A glutamate on a helix of ribonuclease VapC, from a Thermoprotei archaeon, sits at the heart of the site considered here. In the starting antibody Fv, the first binding loop of the light chain lies against it and hydrogen-bonds to it through the loop's backbone.

Target sequence: MMAEYLVDASALYPLILKLREEILSYADKLAVLDLTLYEVGNVLWKEHKKGKIKDLGSSAALFQEALAPLNRLTVDNLEEVLKVAVERNLTFYDASYVYVAEKLSLKLVTEDEEILEKCSDAVNLEIFSKSLRAQE

Starting design: VH: QVQLQQSGPELVRPGVSVKISCKGSGHDFTYSYFHWVRQSHVKSLEWIGVIYLYNGYTNYNQRFKGKATMTVDKSSSTAYLELARLTSEDSAIYYCSRGDKDNPMVLDYWGQGTTLTVSS VL: DIMLTQSPLSLPVSLGDQASISCRSSQGLLFEFFGNRLEWYLQKPGQSPKLLIYKGSNRASGVPDRFSGSGSGTDFILKISRVEAEDLGVYYCFQSKSTPVTFGGGTKLEIK

Structure prediction before any mutation:
Amino acid sequence: MMAEYLVDASALYPLILKLREEILSYADKLAVLDLTLYEVGNVLWKEHKKGKIKDLGSSAALFQEALAPLNRLTVDNLEEVLKVAVERNLTFYDASYVYVAEKLSLKLVTEDEEILEKCSDAVNLEIFSKSLRAQE
Amino acid sequence: QVQLQQSGPELVRPGVSVKISCKGSGHDFTYSYFHWVRQSHVKSLEWIGVIYLYNGYTNYNQRFKGKATMTVDKSSSTAYLELARLTSEDSAIYYCSRGDKDNPMVLDYWGQGTTLTVSS
Amino acid sequence: DIMLTQSPLSLPVSLGDQASISCRSSQGLLFEFFGNRLEWYLQKPGQSPKLLIYKGSNRASGVPDRFSGSGSGTDFILKISRVEAEDLGVYYCFQSKSTPVTFGGGTKLEIK
């Protein structure tokens, strides 16, 4: 396994919807946090409540299969993440992604506008897609 | 005192595979990142990749994808580097290194190196 | 990949001299939260590399205060205020900003 990108739920959710089974061909380049499963689950729950998901079981299966081969990274230092969160005025969850990405020299992929504004090295899905094609 | 002890020198023919070991001691390595770096006369120092002892997470230099395979044995605090389909261009000194506790991509302790010679 | 260009490639000195080694990066190495991701290593003859400076300017444990690192972004300098015989060897800069992490080509510090 070879992780080059750390992807948060805001980018991972639309990425999985777009690529479906094709995401498996990029799985060795992608990492997520343990937190990411809970965040994706919460997005699915909210979309279901809005009536945007016709078959919850099928959607859950799609996302579970897409997440399974991805690298899962953990946060191991509460104090250091809190410092990032406080210093940059980010939620603890957003700060966890920034902390891990910078600590392990990974490229953070996000659609969260606050992260993109506050973290100049973070990229959105459009830039991420161009980076993947340049490596082909 | 932190110590990384690597396996001894290897002299092999082209086309075979070799597996180099790096055993950590003198500290708890449970949450340690092991890096592999090679040094040749032509290309000096090149980073091969990093592996996390705790869960086996890896990040490879793309140049070495398909050539190098990193594994770990958590119970013995040992990292391994396997090199496949060796050619004379793979002759080099191979180092393991530990990532710093707070800065895992900073290489704060290095093993003694393992010399690999691939001769025709 | 981020390229690091060191200069000079060879630096002849007399013992007691001040020495200065430059490292230039093809991309900025400053992280907003963790600072400059530039390290310096010394490899003495027949030995493994050893960490001298991390994050551009922080001395590793046990490194004498005659070693100092400075710079930010793309341009970094390692200075040795008074060269001693034990300082001879090859100095490498290293970036830990983006994978693949990469080394400079080296600067050999040697006696005139």

Nothing here was measured: all structures and outcomes are computed predictions. Numbering runs sequentially along each chain, and antibody residues are marked heavy or light.

That glutamate is target E102. Nearby, light CDR-L3 meets target S105 and D121. Heavy CDR-H1 and CDR-H3 cover target L104, while CDR-H2 and the adjoining framework meet the target's N-terminus.

## Mutant 1

Problem: What follows from swapping T to D at heavy position 58, E to T at light 32 and T to I at light 99?

Solution: The swaps are predicted to stabilize the complex, and this becomes the best design so far. Heavy D58 hydrogen-bonds to the backbone of target M1, which threonine only grazed. Light T32 trades glutamate's bonds to target S120 for one to D121 and backbone bonds to R88 and E102. Light I99 keeps the backbone pairing with target S105. Removing a negative charge near target E102 and D121 may help, but no swap is tested alone.

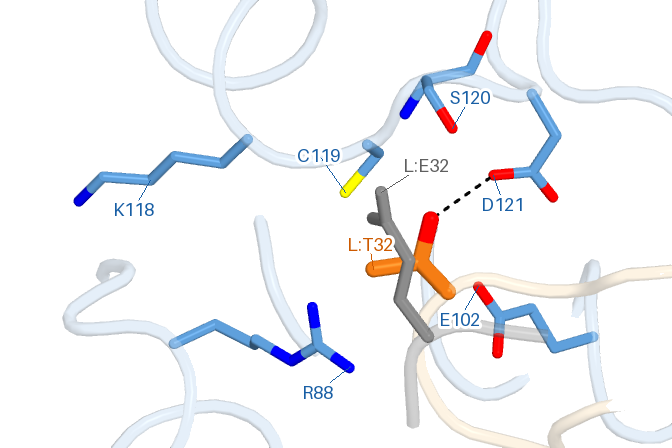
Light E to T at position 32 near target R88, E102, S120 and D121, with the old side chain gray, the new one orange and target residues blue. Throughout, dashed lines are the polar contacts of just the one model drawn; the description keeps to bonds found in a majority of the models.

## Mutant 2

Problem: How does F to R at light position 31 fare?

Solution: It brings a predicted gain and is carried forward. In CDR-L1, phenylalanine lay against target E102, S105 and D121. Arginine still rests on E102 and adds a hydrogen bond to the backbone of target L106. A long side chain with a hydrogen-bonding tip plausibly suits this polar patch better than a ring.

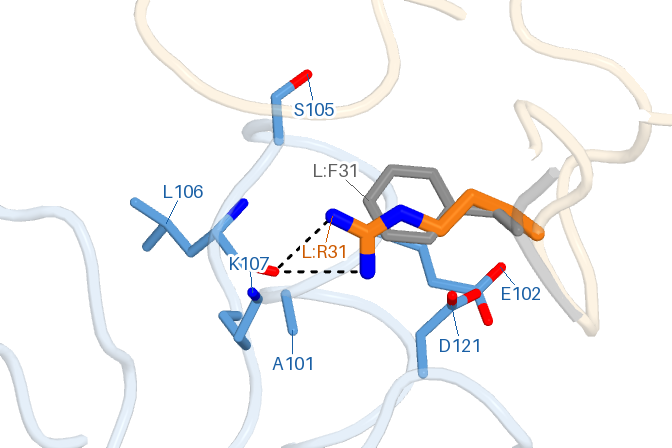
Light F to R at position 31, with target E102, S105, L106 and D121.

## Mutant 3

Problem: What does Y to D at heavy position 52 do?

Solution: Predicted stability is about the same, and mutant 2 remains the best design so far. The CDR-H2 tyrosine hydrogen-bonded to target D76, whereas aspartate makes no lasting contact. That bond appears dispensable.

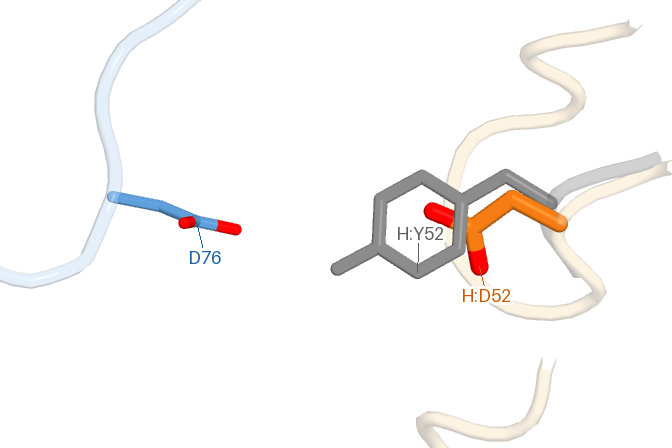
Heavy Y to D at position 52, with target D76.

## Mutant 4

Problem: Consider P to W at heavy position 104, T to Y at light 32 and F to H at light 34. What happens?

Solution: The predicted loss is large, and the swaps are dropped. Heavy P104 lay against target K103, light T32 against C119, and light F34 against Y99, E102 and K103. The mutant cannot be placed reliably, so its contacts are unknown. Crowding by the bulkier rings, or a more polar ring at light 34, could be responsible.

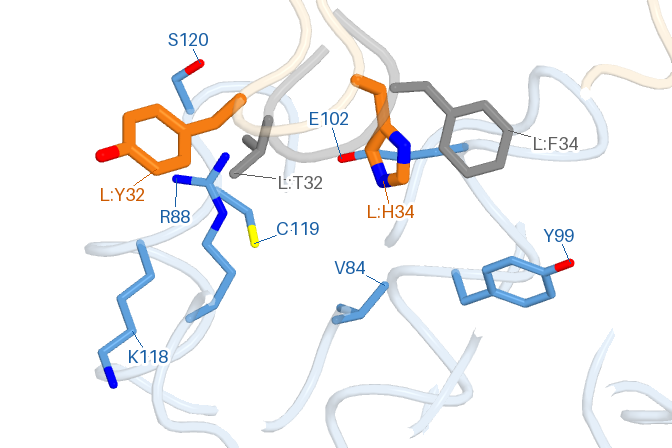
Light T to Y at position 32 and F to H at 34, laid onto the earlier design's pose near target Y99, E102 and C119.

## Mutant 5

Problem: What comes of Y to P at heavy position 52 with S to T at light 98?

Solution: The pair is predicted to destabilize the complex and is set aside. Light S98 only brushed target S105, while threonine presses on K107. Proline loses the bond to target D76, and heavy Y57 leaves target L104. Mutant 3 lost the D76 bond harmlessly, so a distorted CDR-H2 or the extra methyl group is a likelier cause.

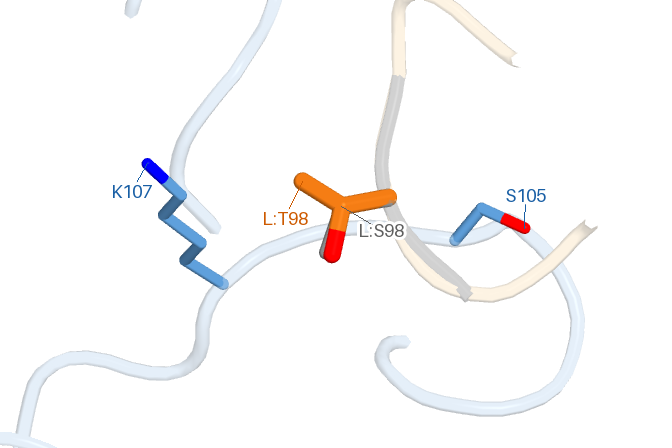
Light S to T at position 98, with target S105 and K107.

## Mutant 6

Problem: What is the effect of Y to L at heavy position 57, D to G at heavy 58 and F to A at light 33?

Solution: A predicted loss results, so none is kept. Heavy L57 retains target M1 but gives up tyrosine's contacts with L73 and L104. Heavy G58 pairs with the backbone of target M2 in place of M1. Light A33 keeps target V84 and its backbone bond to E102, but no longer packs against E87 or E102. Smaller side chains cover less surface, a plausible shared cause.

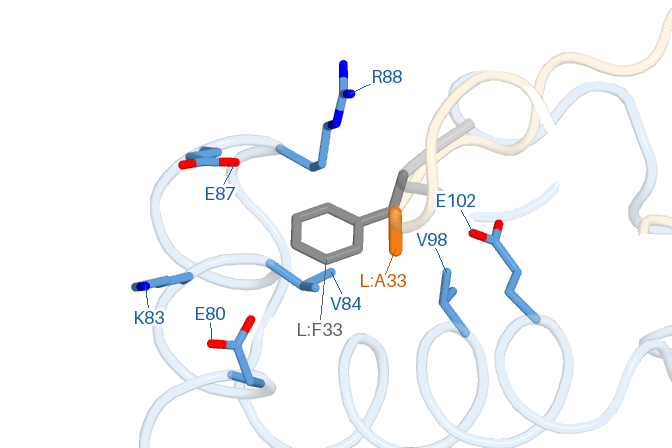
Light F to A at position 33, with target V84, E87 and E102.

## Mutant 7

Problem: How does the complex respond to Y to W at heavy position 57, R to F at light 31 and S to Y at light 96?

Solution: It is predicted to be strongly destabilized, and mutant 2 stands. Heavy W57 touches the same target residues as tyrosine, and light Y96 keeps the backbone bond to target S105. Light F31 loses the bond to target L106. Reversing the swap of mutant 2 probably contributes, although the other rings may add to the cost.

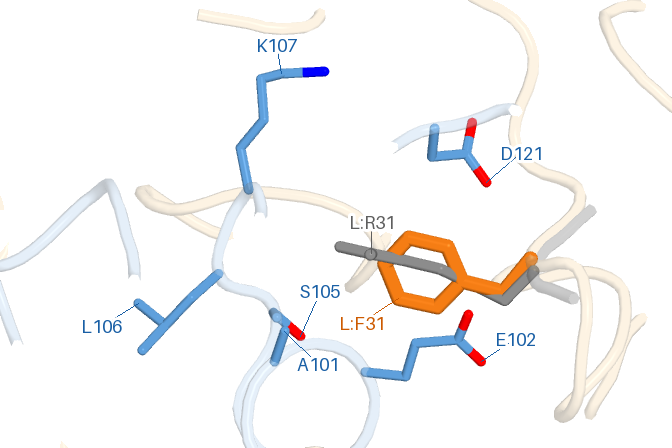
Light R to F at position 31, with target E102, L106 and D121.

## Mutant 8

Problem: What about D to W at heavy position 58 with P to Y at heavy 104?

Solution: Together they give a large predicted loss and are discarded. Heavy D58 bonded to the backbone of target M1, and heavy P104 rested on K103. No dependable placement emerges for the mutant. As in mutant 4, an aromatic residue replaces this CDR-H3 proline, which hints at limited room or a need for its rigid shape.

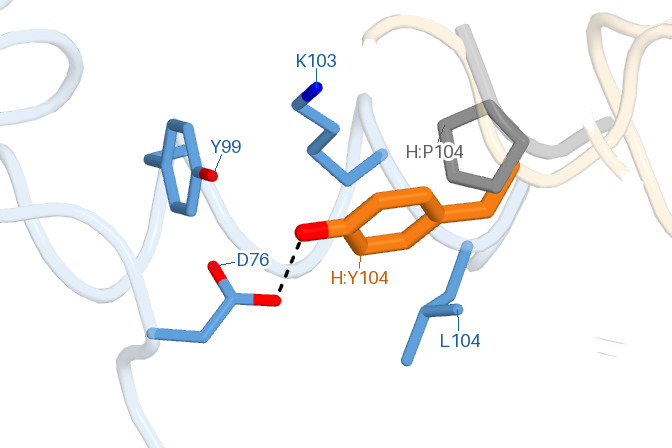
Heavy P to Y at position 104, with target Y99, K103 and L104.

## Mutant 9

Problem: What does S to A at light position 98 do?

Solution: The complex is predicted to be essentially unaffected, and serine stays. Both residues merely graze target S105, so the hydroxyl seems to contribute little.

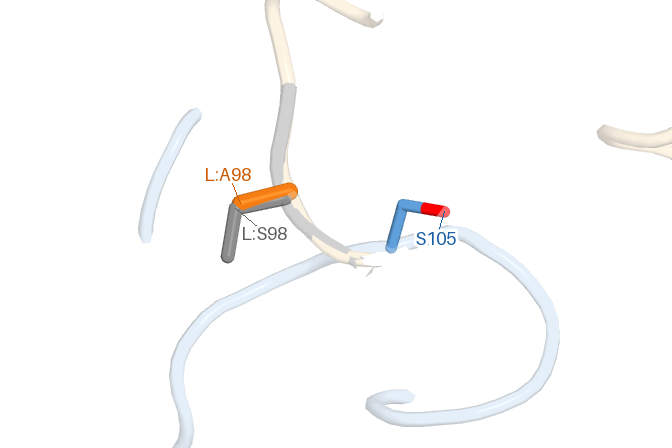
Light S to A at position 98, with target S105.

## Mutant 10

Problem: What follows from R to G at light position 31?

Solution: This swap is predicted to destabilize the complex, so arginine stays. Glycine hardly reaches target E102 and loses the bond to the L106 backbone. Having no side chain, it probably leaves the patch uncovered and may loosen the loop.

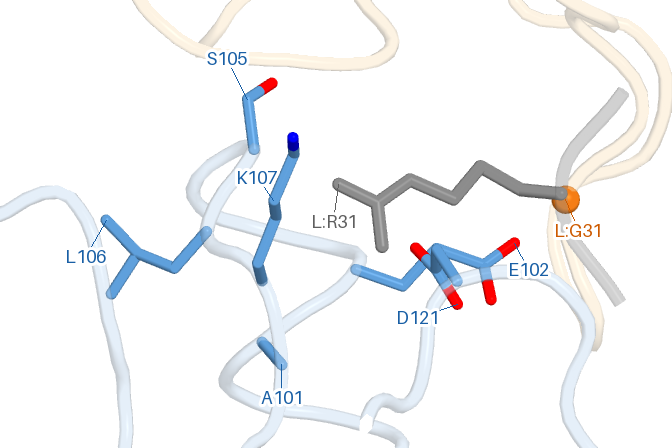
Light R to G at position 31, with target E102 and L106.

## Mutant 11

Problem: How do N to D at heavy position 59 and S to R at light 98 fare?

Solution: They incur a large predicted loss and are not kept. Heavy D59 retains the bond to the backbone of target A3, while its packing shifts from M1 and M2 to M2 and A3. Light R98, unlike the small serine, lies against target K107, bringing positive charges together. That repulsion is a plausible cause, but the new negative charge at heavy 59 may also matter.

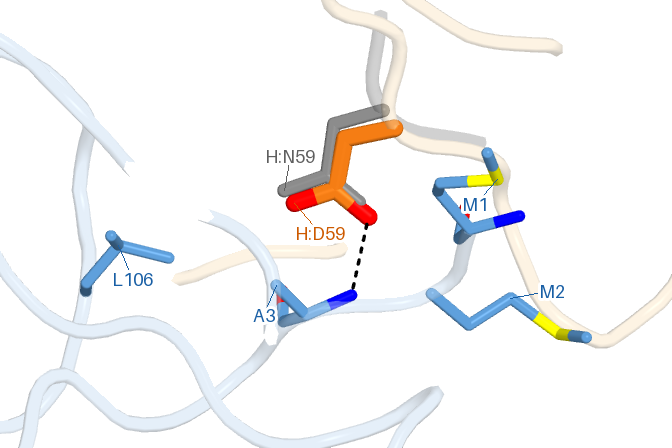
Heavy N to D at position 59, with target M1, M2 and A3.

## Mutant 12

Problem: What happens with R to K at light position 31?

Solution: Lysine is predicted to destabilize the complex strongly, and arginine is retained. Lysine keeps the contact with target E102 and the bond to the L106 backbone, and even adds a salt bridge to D121. These contacts do not explain the loss. Arginine's flat guanidinium group may fit in a way that positive charge alone cannot reproduce.

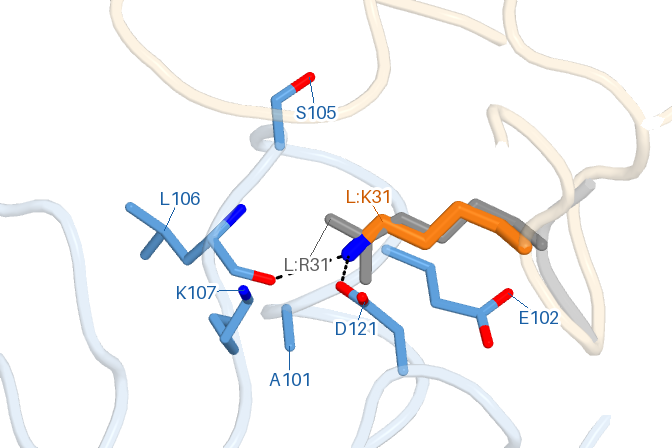
Light R to K at position 31, with target E102, L106 and D121.

## Mutant 13

Problem: What comes of Y to L at heavy position 33?

Solution: A large predicted loss follows, so tyrosine stays. The CDR-H1 ring rested on target L104, whereas leucine has no stable contact. Heavy Y57 also leaves L104, and heavy Y52 loses its bond to target D76. The ring seems both to reach L104 and to support neighboring side chains.

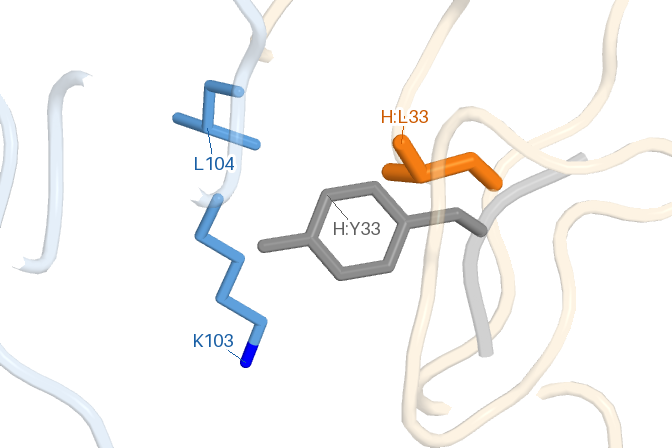
Heavy Y to L at position 33, with target K103 and L104.

## Mutant 14

Problem: What is the effect of V to I at heavy position 106 with S to G at light 96?

Solution: The pair is predicted to stabilize the complex and becomes the best design so far. Neither residue at heavy 106 holds a target contact, and light G96 keeps serine's backbone bond to target S105. The contacts leave the gain unexplained. Either swap might help the CDR-H3 and CDR-L3 loops settle.

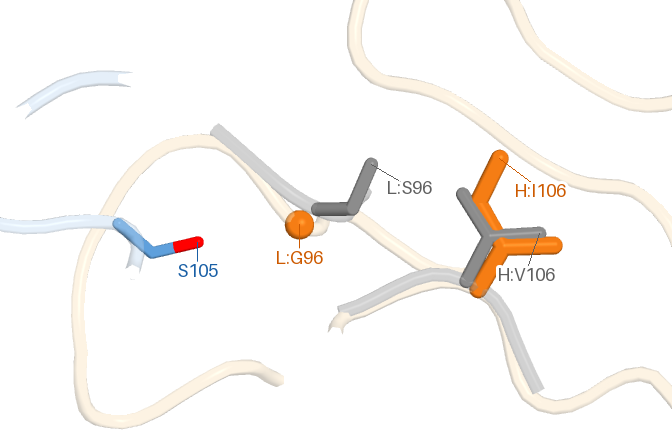
Light S to G at position 96 and heavy V to I at 106, with target S105.

## Mutant 15

Problem: What about G to Y at light position 96 with I to M at light 99?

Solution: The result is a predicted loss, and mutant 14 stands. Both positions keep their backbone bonds to target S105, and methionine rests on it as isoleucine did. Heavy D102 gains a bond to target N77, but heavy M105 leaves S105. That departure also accompanied light Y96 in mutant 7, suggesting that the ring may crowd CDR-H3.

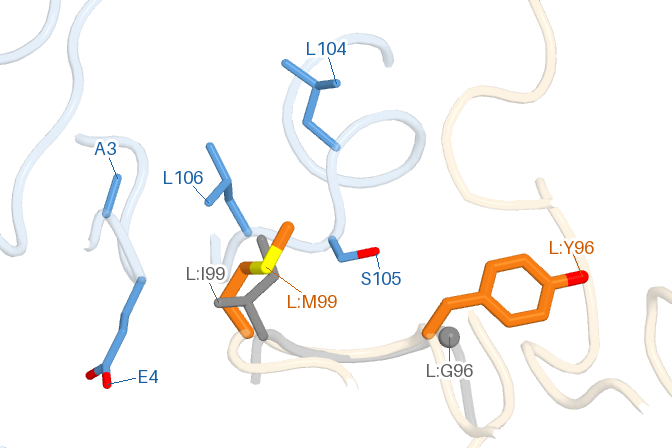
Light G to Y at position 96 and I to M at 99, with target L104, S105 and L106.

## Mutant 16

Problem: What follows from N to D at heavy position 59 with D to F at heavy 102?

Solution: The complex is predicted to be greatly destabilized, and both swaps are dropped. Heavy N59 lay against target M1 and M2 and bonded to the A3 backbone, while heavy D102 only skimmed target N77. The mutant's placement is too uncertain to read contacts. Heavy D59 recurs from mutant 11, casting suspicion on it without isolating it.

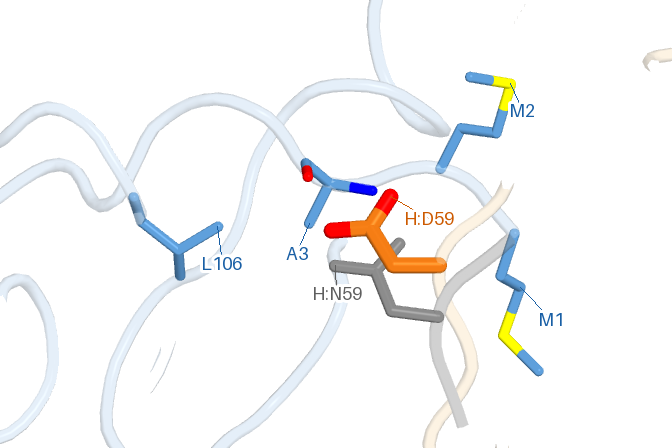
Heavy N to D at position 59, with target M1, M2 and A3.

## Mutant 17

Problem: How do Y to V at heavy position 33 and F to L at light 34 fare?

Solution: They bring a predicted loss and are not adopted. Heavy V33 loses target L104, although heavy Y52 now touches it. Light L34 keeps target E102 and K103 but no longer reaches Y99. Both shortened side chains give up packing, and the heavy-chain change echoes mutant 13.

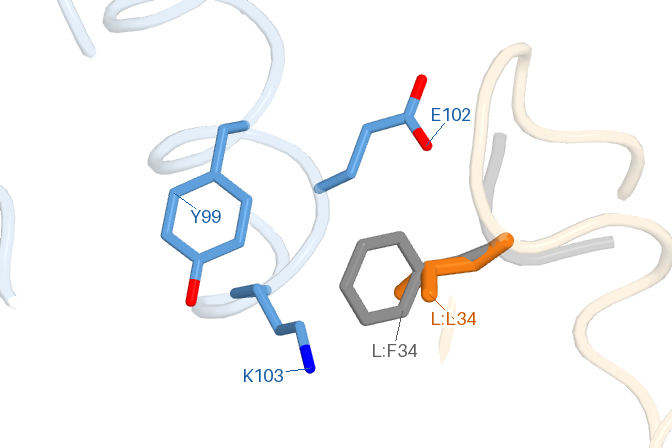
Light F to L at position 34, with target Y99, E102 and K103.

## What the target wants

The overall best is mutant 14, with a confidently modelled interface and a large predicted gain over the start. It carries heavy D58 and I106, and light R31, T32, G96 and I99.

Final design: VH: QVQLQQSGPELVRPGVSVKISCKGSGHDFTYSYFHWVRQSHVKSLEWIGVIYLYNGYDNYNQRFKGKATMTVDKSSSTAYLELARLTSEDSAIYYCSRGDKDNPMILDYWGQGTTLTVSS VL: DIMLTQSPLSLPVSLGDQASISCRSSQGLLRTFFGNRLEWYLQKPGQSPKLLIYKGSNRASGVPDRFSGSGSGTDFILKISRVEAEDLGVYYCFQGKSIPVTFGGGTKLEIK

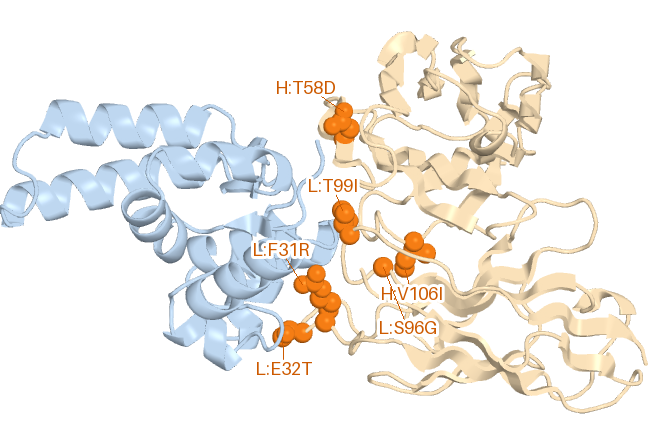
The whole final complex, with the target pale blue, the binder pale orange and side chains that differ from the start as orange spheres.

Around target E102, the predictions favor backbone hydrogen bonds from light 32 to 34, with arginine at light 31 reaching the L106 backbone. Phenylalanine, glycine and lysine all do worse at light 31. Phenylalanines at light 33 and 34 cover the helical surface around target V84 and Y99, though their replacements are tested only alongside other swaps.

Target L104 favors tyrosine at heavy 33, accompanied by heavy Y57, P104 and M105. Target S105 takes backbone bonds from light G96 and I99, and light K97 pairs with target D121. At the target's N-terminus, the favored design uses the polar heavy D58 and N59 to bond to the backbone.

The predictions argue most directly against replacing light R31 or shrinking heavy Y33. Combined swaps also caution against aromatic residues at heavy 104 or light 96, aspartate at heavy 59, and positive charge beside target K107. Light 98 is best kept small, as serine or alanine.